The target is a lipocalin-like domain-containing protein.

Target sequence: MKKSIIFCALLVLFCSCSNDNIKAVTTDYQGKWELYQMSGNIPNGETTGAAMEWQEYYFFNTDGSFTKSRTRNGTKTEISGTYIITKIQEESFLELTYKTNSELIGSCYGNNKEELTILPNSVLSSSWKNCDGPGLEYKKTN

Starting minibinder sequence: MSKYVERALEKLDKALKELDKEPDIEIVKERLPIIVERILAEIIREYPEITNSEVKKVRVQMKREARKWLKKRLERQ

Predicted complex (target, then binder):
Amino acid sequence: MKKSIIFCALLVLFCSCSNDNIKAVTTDYQGKWELYQMSGNIPNGETTGAAMEWQEYYFFNTDGSFTKSRTRNGTKTEISGTYIITKIQEESFLELTYKTNSELIGSCYGNNKEELTILPNSVLSSSWKNCDGPGLEYKKTN
Amino acid sequence: MSKYVERALEKLDKALKELDKEPDIEIVKERLPIIVERILAEIIREYPEITNSEVKKVRVQMKREARKWLKKRLERQ
């Protein structure tokens, strides 16, 4: 039993190094990301600020959880889930997994997942526009 | 249409015909993104000359086609 505890302690030290790396990665995106620009499927231009059809933000936590909040017509709705960072070739993404279905989820596959492309200058861009959704761009505000 | 997109959509069509046999729509929705990313990985391996720009185009076109197929499938429910 004590020898197994020592072996588990060594594994915990290795896992602690991995945990520190995971926290460092999620800390890079920790905070509030506000929707600052919407675009549509037709050439009616981009909207910003109060002109946008709704207001919205993500809040990403260091433990890998997040919330999404949308205010539309004076009503605030919040949903939550977990996120990871994924990479395809040279592009990086936040892959969001929600706990429940919601109209707030911009999914190409009709599932509880969302994808945000990580762009330069602290911008996240929803991939929903790739399939029939609106263009949604988010900027880090805190 | 690029040859990479054409090849990817050919693979996707075959995979969607098999996926259509699955009666549980929630399983279909879970498998669909996995199929798209698997095909993308196959394209990258088959065409080592493919550029990152072309990879993005292939992925976007497959997601668009998968979404159209899913909408048609949901209309049959």

Every structure and binding effect described here is computed rather than measured, so however reasonable it looks, it remains a prediction.

The starting design serves as the template, the best design so far, to which mutations are applied. The first candidate carries K29I, in the binder's second helix, where Lys29 rests against Gly110 in a target loop. It ranks far lower, and the model finds no dependable placement for it. Lysine offers a flexible hydrocarbon stem with a charged tip, and a shorter, branched, wholly nonpolar side chain may be a poor match for the backbone around a glycine.

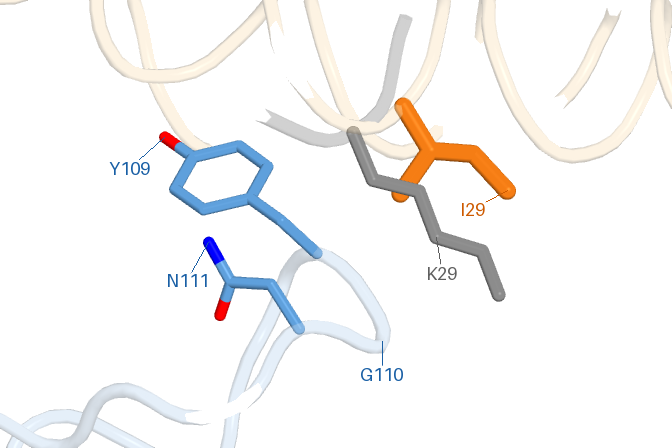
K29I beside target Tyr109, Gly110 and Asn111, with the old side chain in gray, the new one in orange and target residues in blue. The close-ups each come from a single predicted structure, whose polar contacts are dashed; a bond that most other predictions lack is treated as absent in the text.

The next candidate combines A66R and L70M in the third helix. Ala66 only grazes the target's Tyr109, while Leu70 sits against it. By the model, this candidate is much less likely to bind, and its position on the target is uncertain. A long, charged arginine might crowd the tyrosine, or methionine might support it less firmly than leucine, but the two effects cannot be separated.

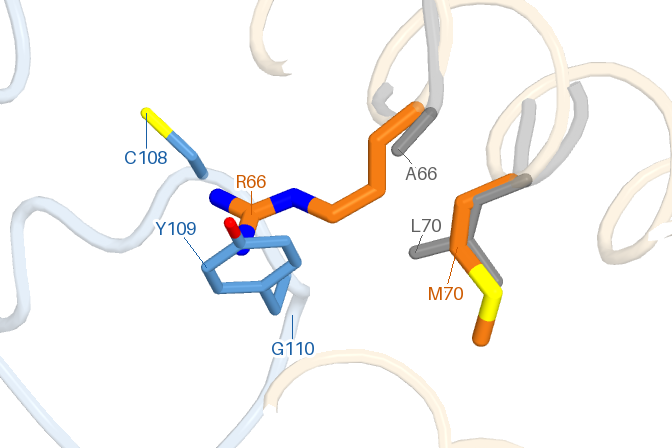
A66R and L70M overlaid on the template's pose, near target Cys108, Tyr109 and Gly110.

K29L and V36L both lie in the second helix, where Lys29 meets the target's Gly110 and Val36 brushes Tyr109. The pair ranks well below the template, with no trustworthy complex. The result agrees with K29I in suggesting that a nonpolar replacement does not suit position 29, although the extra bulk at 36 could also contribute.

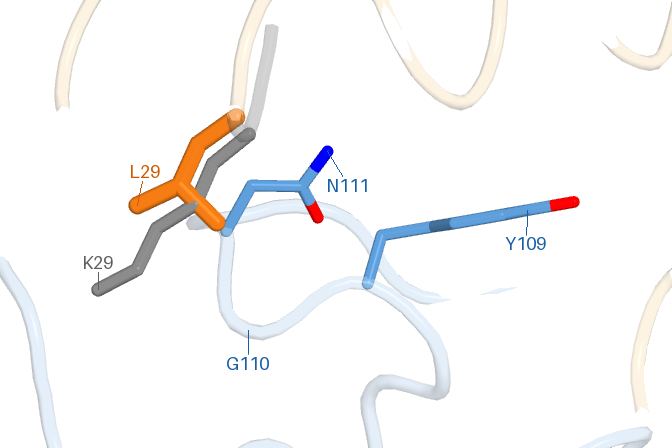
K29L overlaid on the template's pose, with target Tyr109, Gly110 and Asn111.

K71R exchanges one positive residue for another in the third helix, where Lys71 forms a salt bridge with the target's Asp132. The candidate ranks lower. Arg71 makes only glancing contact with the aspartate, and the binder's Arg67, a helical turn away, loses its own salt bridge to it. The broader arginine tip probably upsets the way these neighbors share one carboxylate.

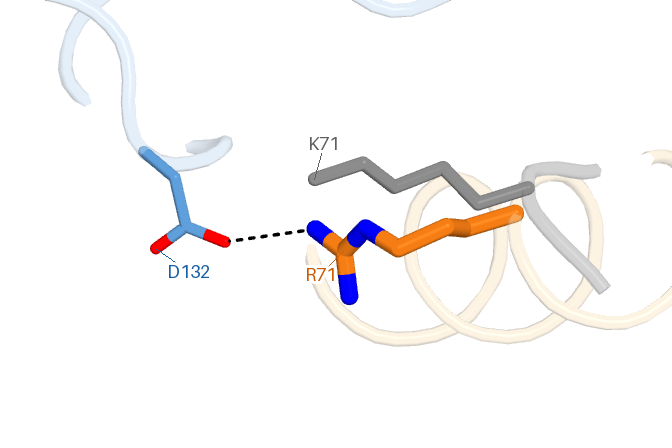
K71R and the target's Asp132.

R67K makes the opposite exchange. In the third helix, Arg67 hydrogen bonds to the backbone of the target's Cys108, lies against Cys131 and pairs with Asp132. The model judges this candidate far less likely to bind and cannot place it reliably. The charge is unchanged, so the likely difference is shape: arginine's flat guanidinium group can lie on a surface and donate hydrogen bonds in several directions, which lysine's compact amine does less well.

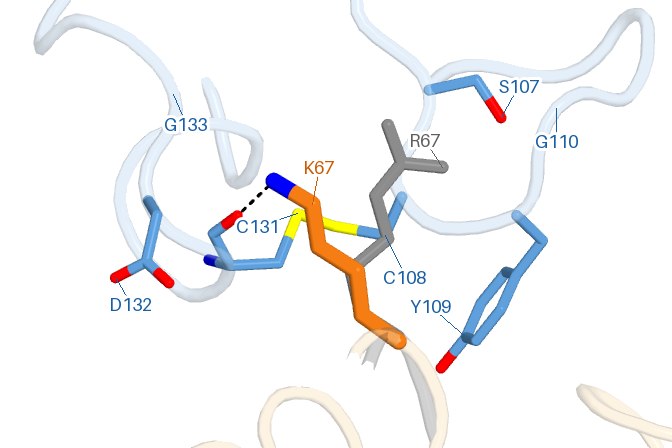
R67K among target residues including Cys108, Cys131 and Asp132.

K56A shortens a third-helix lysine that lies along the target's Glu91 and forms a salt bridge with it. The candidate ranks much lower, and no convincing binding arrangement emerges. Alanine has neither the reach nor the charge to engage the glutamate, which suggests that this pairing helps hold the early part of the helix in place.

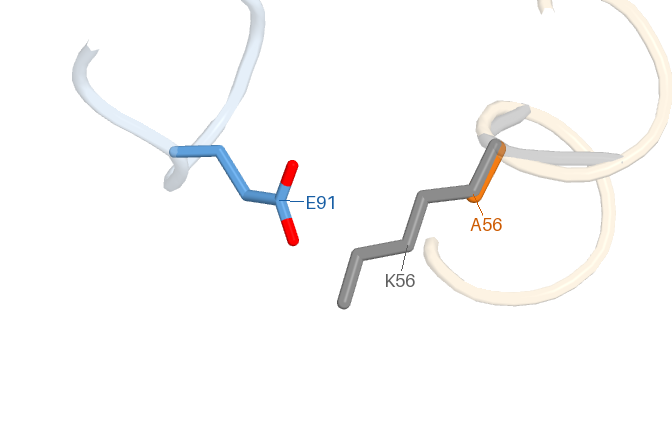
K56A overlaid on the template's pose, opposite target Glu91.

K29I now appears together with R31M, also in the second helix. Lys29 contacts the target's Gly110, whereas Arg31 has no consistent partner on the target. This candidate ranks far lower, again without a reliable placement. K29I alone has the same effect, so all we learn of Met31 is that it does not compensate.

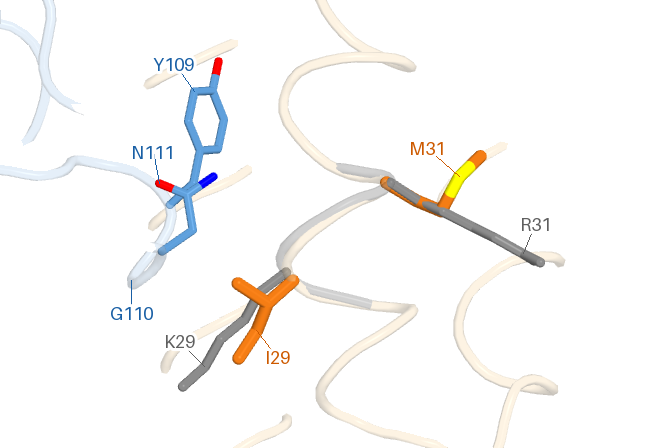
K29I and R31M overlaid on the template's pose, with target Tyr109, Gly110 and Asn111.

L32A trims a second-helix leucine that presses on the target's Tyr109. By the model, the candidate is more likely to bind, and it becomes the template. Ala32 still touches the tyrosine, while two hydrogen bonds disappear elsewhere, from binder Asn52 to target Glu90 and from binder Arg67 to the Cys108 backbone. Those losses do not explain an improvement. One possibility is that leucine is too large here and a methyl group lets the ring settle more comfortably against the helix.

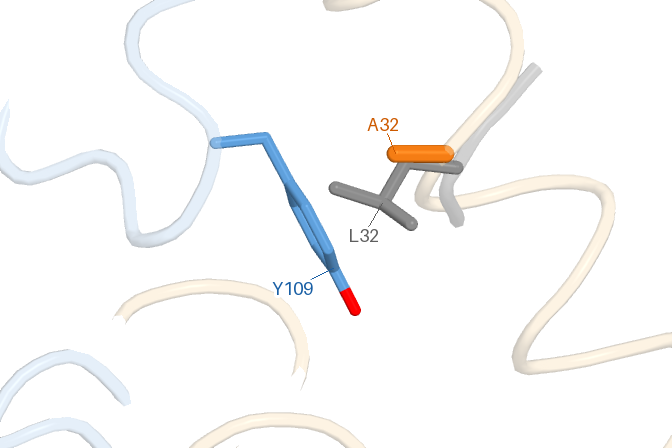
L32A next to the target's Tyr109.

On this template, A32Y puts an aromatic ring where Ala32 meets the target's Tyr109. The candidate ranks far lower, and the model is unsure where it sits. Aromatic rings can stack favorably, but only when there is room, and the space beside Tyr109 appears too tight.

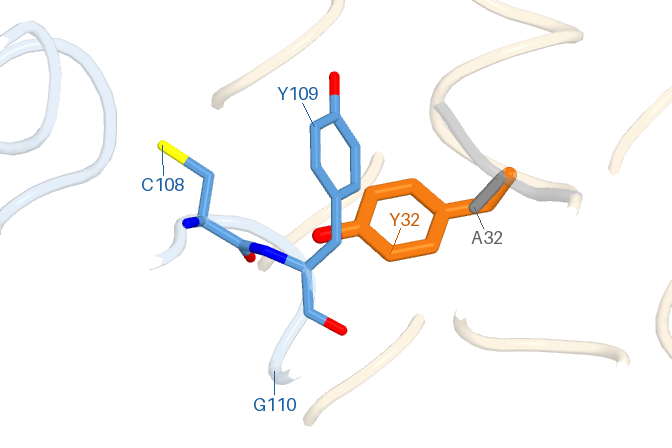
A32Y overlaid on the template's pose, near target Cys108, Tyr109 and Gly110.

K56E reverses the charge of the binder lysine that pairs with the target's Glu91. Binding is much less likely, by the model, and no well-defined complex results. A glutamate here would be expected to repel Glu91. Since alanine also ranks far below lysine, the position seems to need a positive partner for the acid, and merely avoiding repulsion is not enough.

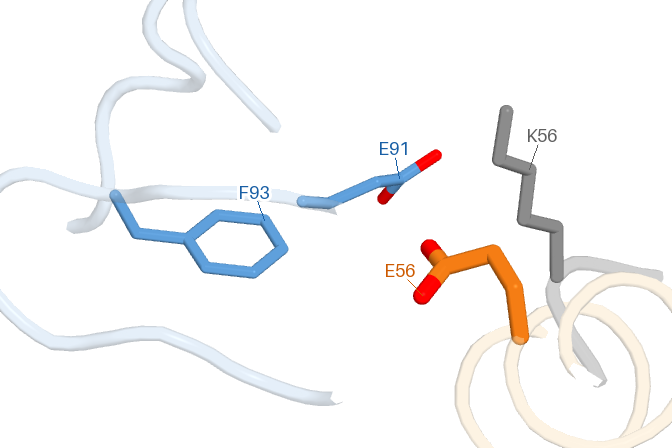
K56E with target Glu91 and Phe93.

E37T and A66I change one residue in each of the contacting helices. Glu37 lightly touches the target's Ile88, and Ala66 is at the fringe of Tyr109. The candidate ranks about level with the template, which is kept. Thr37 has no lasting target contact, while Ile66 now rests firmly on Tyr109. The binder's Asn52 also recovers its hydrogen bond to Glu90, and Arg67 leans on Cys108. Either the added contacts matter little, or a gain from one mutation offsets a cost from the other.

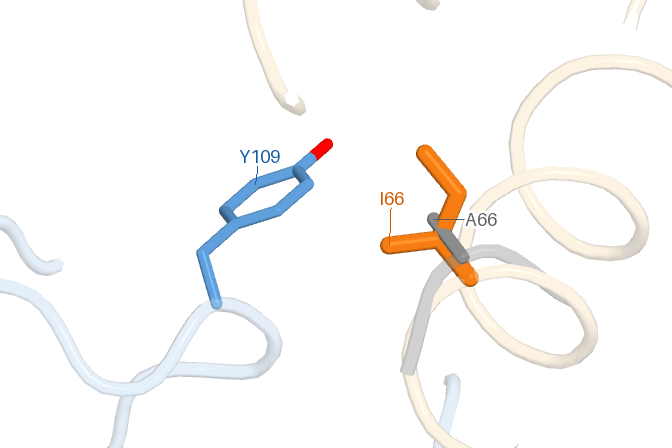
A66I beside the target's Tyr109.

V55I and R59M lie a turn apart in the third helix. Val55 sits against the target's Gln89, and Arg59 lies on Ile88 while forming a salt bridge with Glu115. The pair ranks much lower and yields no credible placement. Isoleucine may overfill the space at Gln89, or methionine may fit poorly at 59. The salt bridge is necessarily lost too, but a double mutation cannot show that this is the cause.

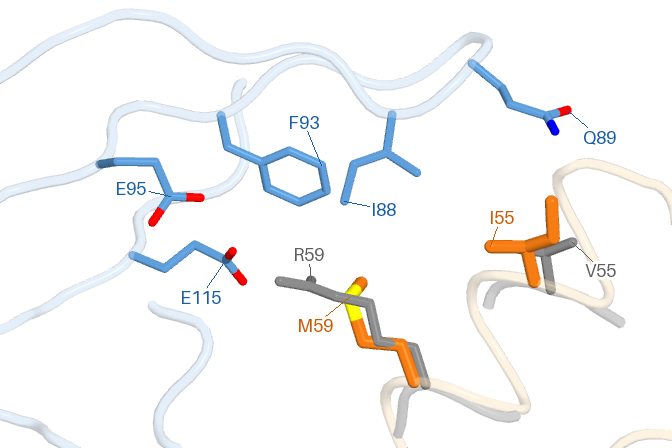
V55I and R59M near target Ile88, Gln89, Glu95 and Glu115.

E37Q neutralizes the second-helix glutamate that skims the target's Ile88 while preserving its size. The candidate is less likely to bind, by the model. Gln37 makes no persistent contact with the target, but so faint a touch hardly accounts for the drop. Thr37 also lacks that contact and the charge, at no net cost when paired with A66I, so the reason remains unclear.

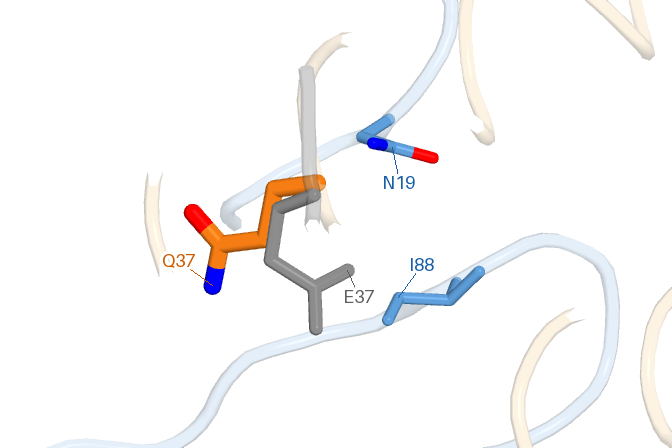
E37Q with target Asn19 and Ile88.

R67L replaces the third-helix arginine that, in the current template, lies against the target's Cys131 and Asp132 and forms a salt bridge with the latter. It ranks far lower, with no settled position on the target. Leucine offers nonpolar surface without charge, and the lysine tried earlier offers charge without the flat tip. The site seems to call for arginine's combination of reach, shape and charge.

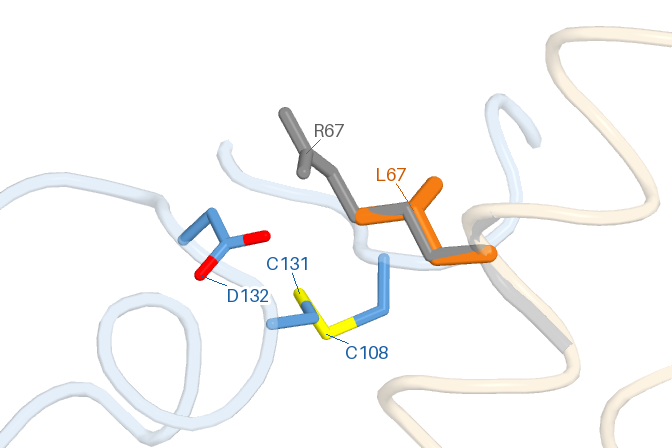
R67L overlaid on the template's pose, with target Cys108, Cys131 and Asp132.

P33Q is paired with R64E. Pro33, in the second helix, contacts the target's Tyr109, and Arg64, in the third, just reaches Asn130 and Cys131. The model rates this candidate far less likely to bind and cannot position it with confidence. A flexible glutamine may offer the tyrosine a poorer surface than a ring does, and Glu64 adds negative charge near the loop bearing Asp132. Either or both could be responsible.

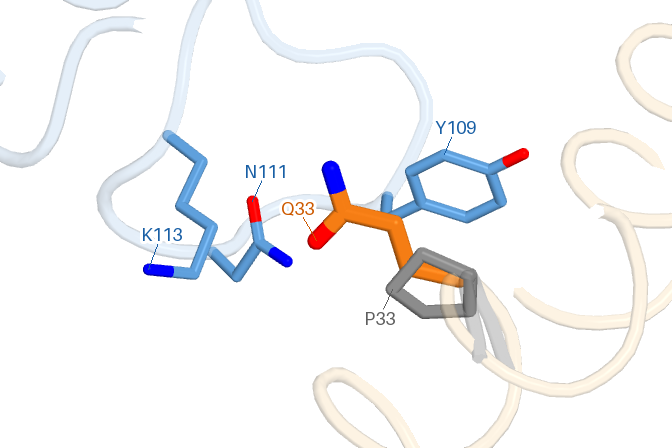
P33Q overlaid on the template's pose, near target Tyr109, Asn111 and Lys113.

A32M introduces a long, flexible side chain where the binder's Ala32 touches the target's Tyr109. The candidate ranks far below the template. Met32 keeps the contact with the tyrosine, and the binder's Ile44 gains one with Gln89, so the contacts alone do not explain the fall. Size is the likeliest explanation, since leucine, tyrosine and methionine all rank below alanine here.

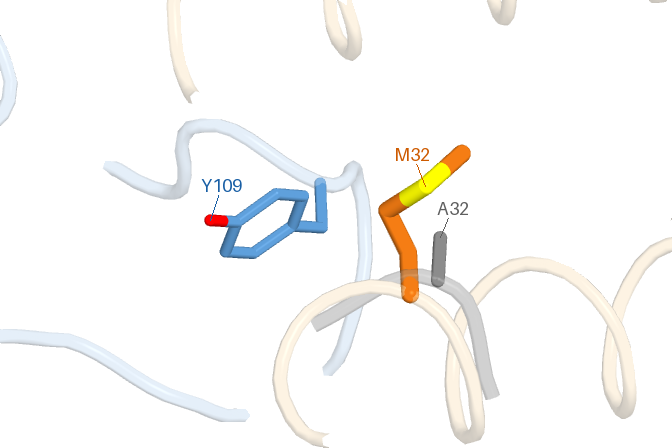
A32M against the target's Tyr109.

P33H comes with R59I. Pro33 lies against the target's Tyr109, while Arg59 contacts Ile88 and pairs with Glu115. This candidate ranks higher and becomes the template. His33 keeps the contact with Tyr109, adds one with Lys113 and hydrogen bonds to Asn111. The binder's Glu30 now hydrogen bonds to Asn111 and forms a salt bridge with Lys113, and Asn52 gains a hydrogen bond to Glu91. Meanwhile, Ile59 has no stable target contact, and Ala32 no longer rests on Tyr109. Histidine's ring can both pack and hydrogen bond, which plausibly suits this partly aromatic, partly polar patch, but neither mutation is tested alone, so the credit belongs to the pair. Arg59's salt bridge is evidently dispensable in this setting.

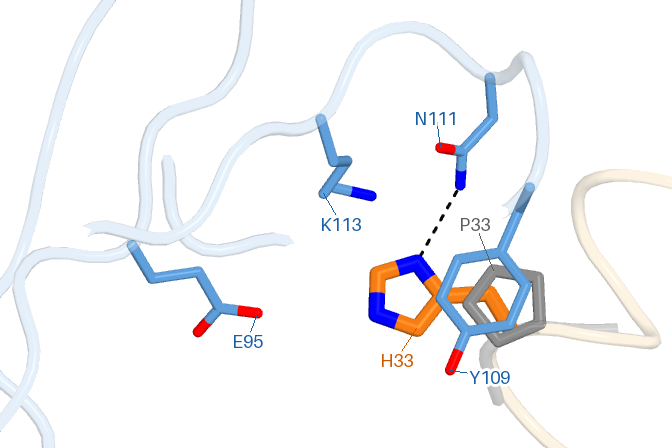
P33H with the old binder overlaid on the new pose, near target Glu95, Tyr109, Asn111 and Lys113.

This last template, carrying L32A, P33H and R59I, is the best design overall. By the model it is far more likely to bind than the starting design, and its interface is predicted with confidence.

Final sequence: MSKYVERALEKLDKALKELDKEPDIEIVKERAHIIVERILAEIIREYPEITNSEVKKVIVQMKREARKWLKKRLERQ

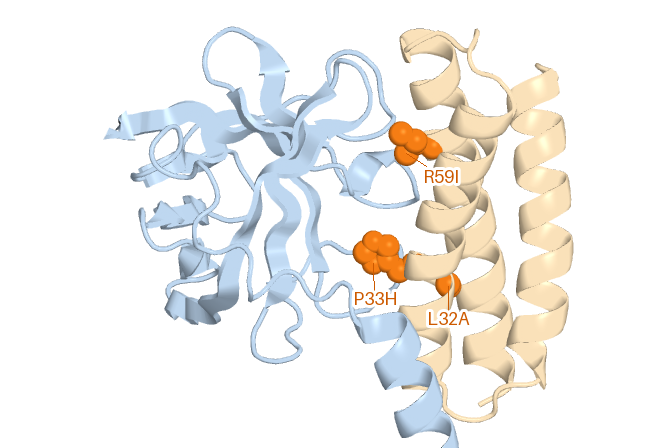
The final complex, with the target in pale blue, the binder in pale orange and the side chains that differ from the start as orange spheres.

The predictions favor a binder that surrounds the target's Tyr109 without crowding it. Binder His33, Val36 and Leu70 supply the packing, and position 32 does best as a small residue. Alongside, the model prefers lysine at 29 against the target's Gly110, while binder Glu30 and His33 provide polar partners for Asn111 and Lys113. The favored ring at 33 comes with a nonpolar isoleucine at 59, and their separate contributions are unknown.

Along the third helix, the predictions favor positive side chains facing the target's acids: Lys56 for Glu91, Lys63 for Glu115, and Arg67 and Lys71 for Asp132. Identity matters as well as charge, with arginine preferred at 67 and lysine at 71. The modelled interface is completed by binder Leu40 on Ile88, Val55 and the Ile50 backbone on Gln89, Asn52 at Glu90 and Glu91, and Val60 and Arg64 at the loop around Asn130 and Cys131, though none of these binder positions is tested alone.

The changes to avoid, by the model, are bulk at 32, a nonpolar residue at 29, loss or reversal of the charge at 56, and lysine-arginine swaps around Asp132. Glutamine at 37 is also disfavored, even though the binder's Glu37 ends up near the like charge of the target's Glu95. Added contacts do not by themselves raise a design's rank here, and the predictions favor side chains whose size, shape and charge all suit the patch they face.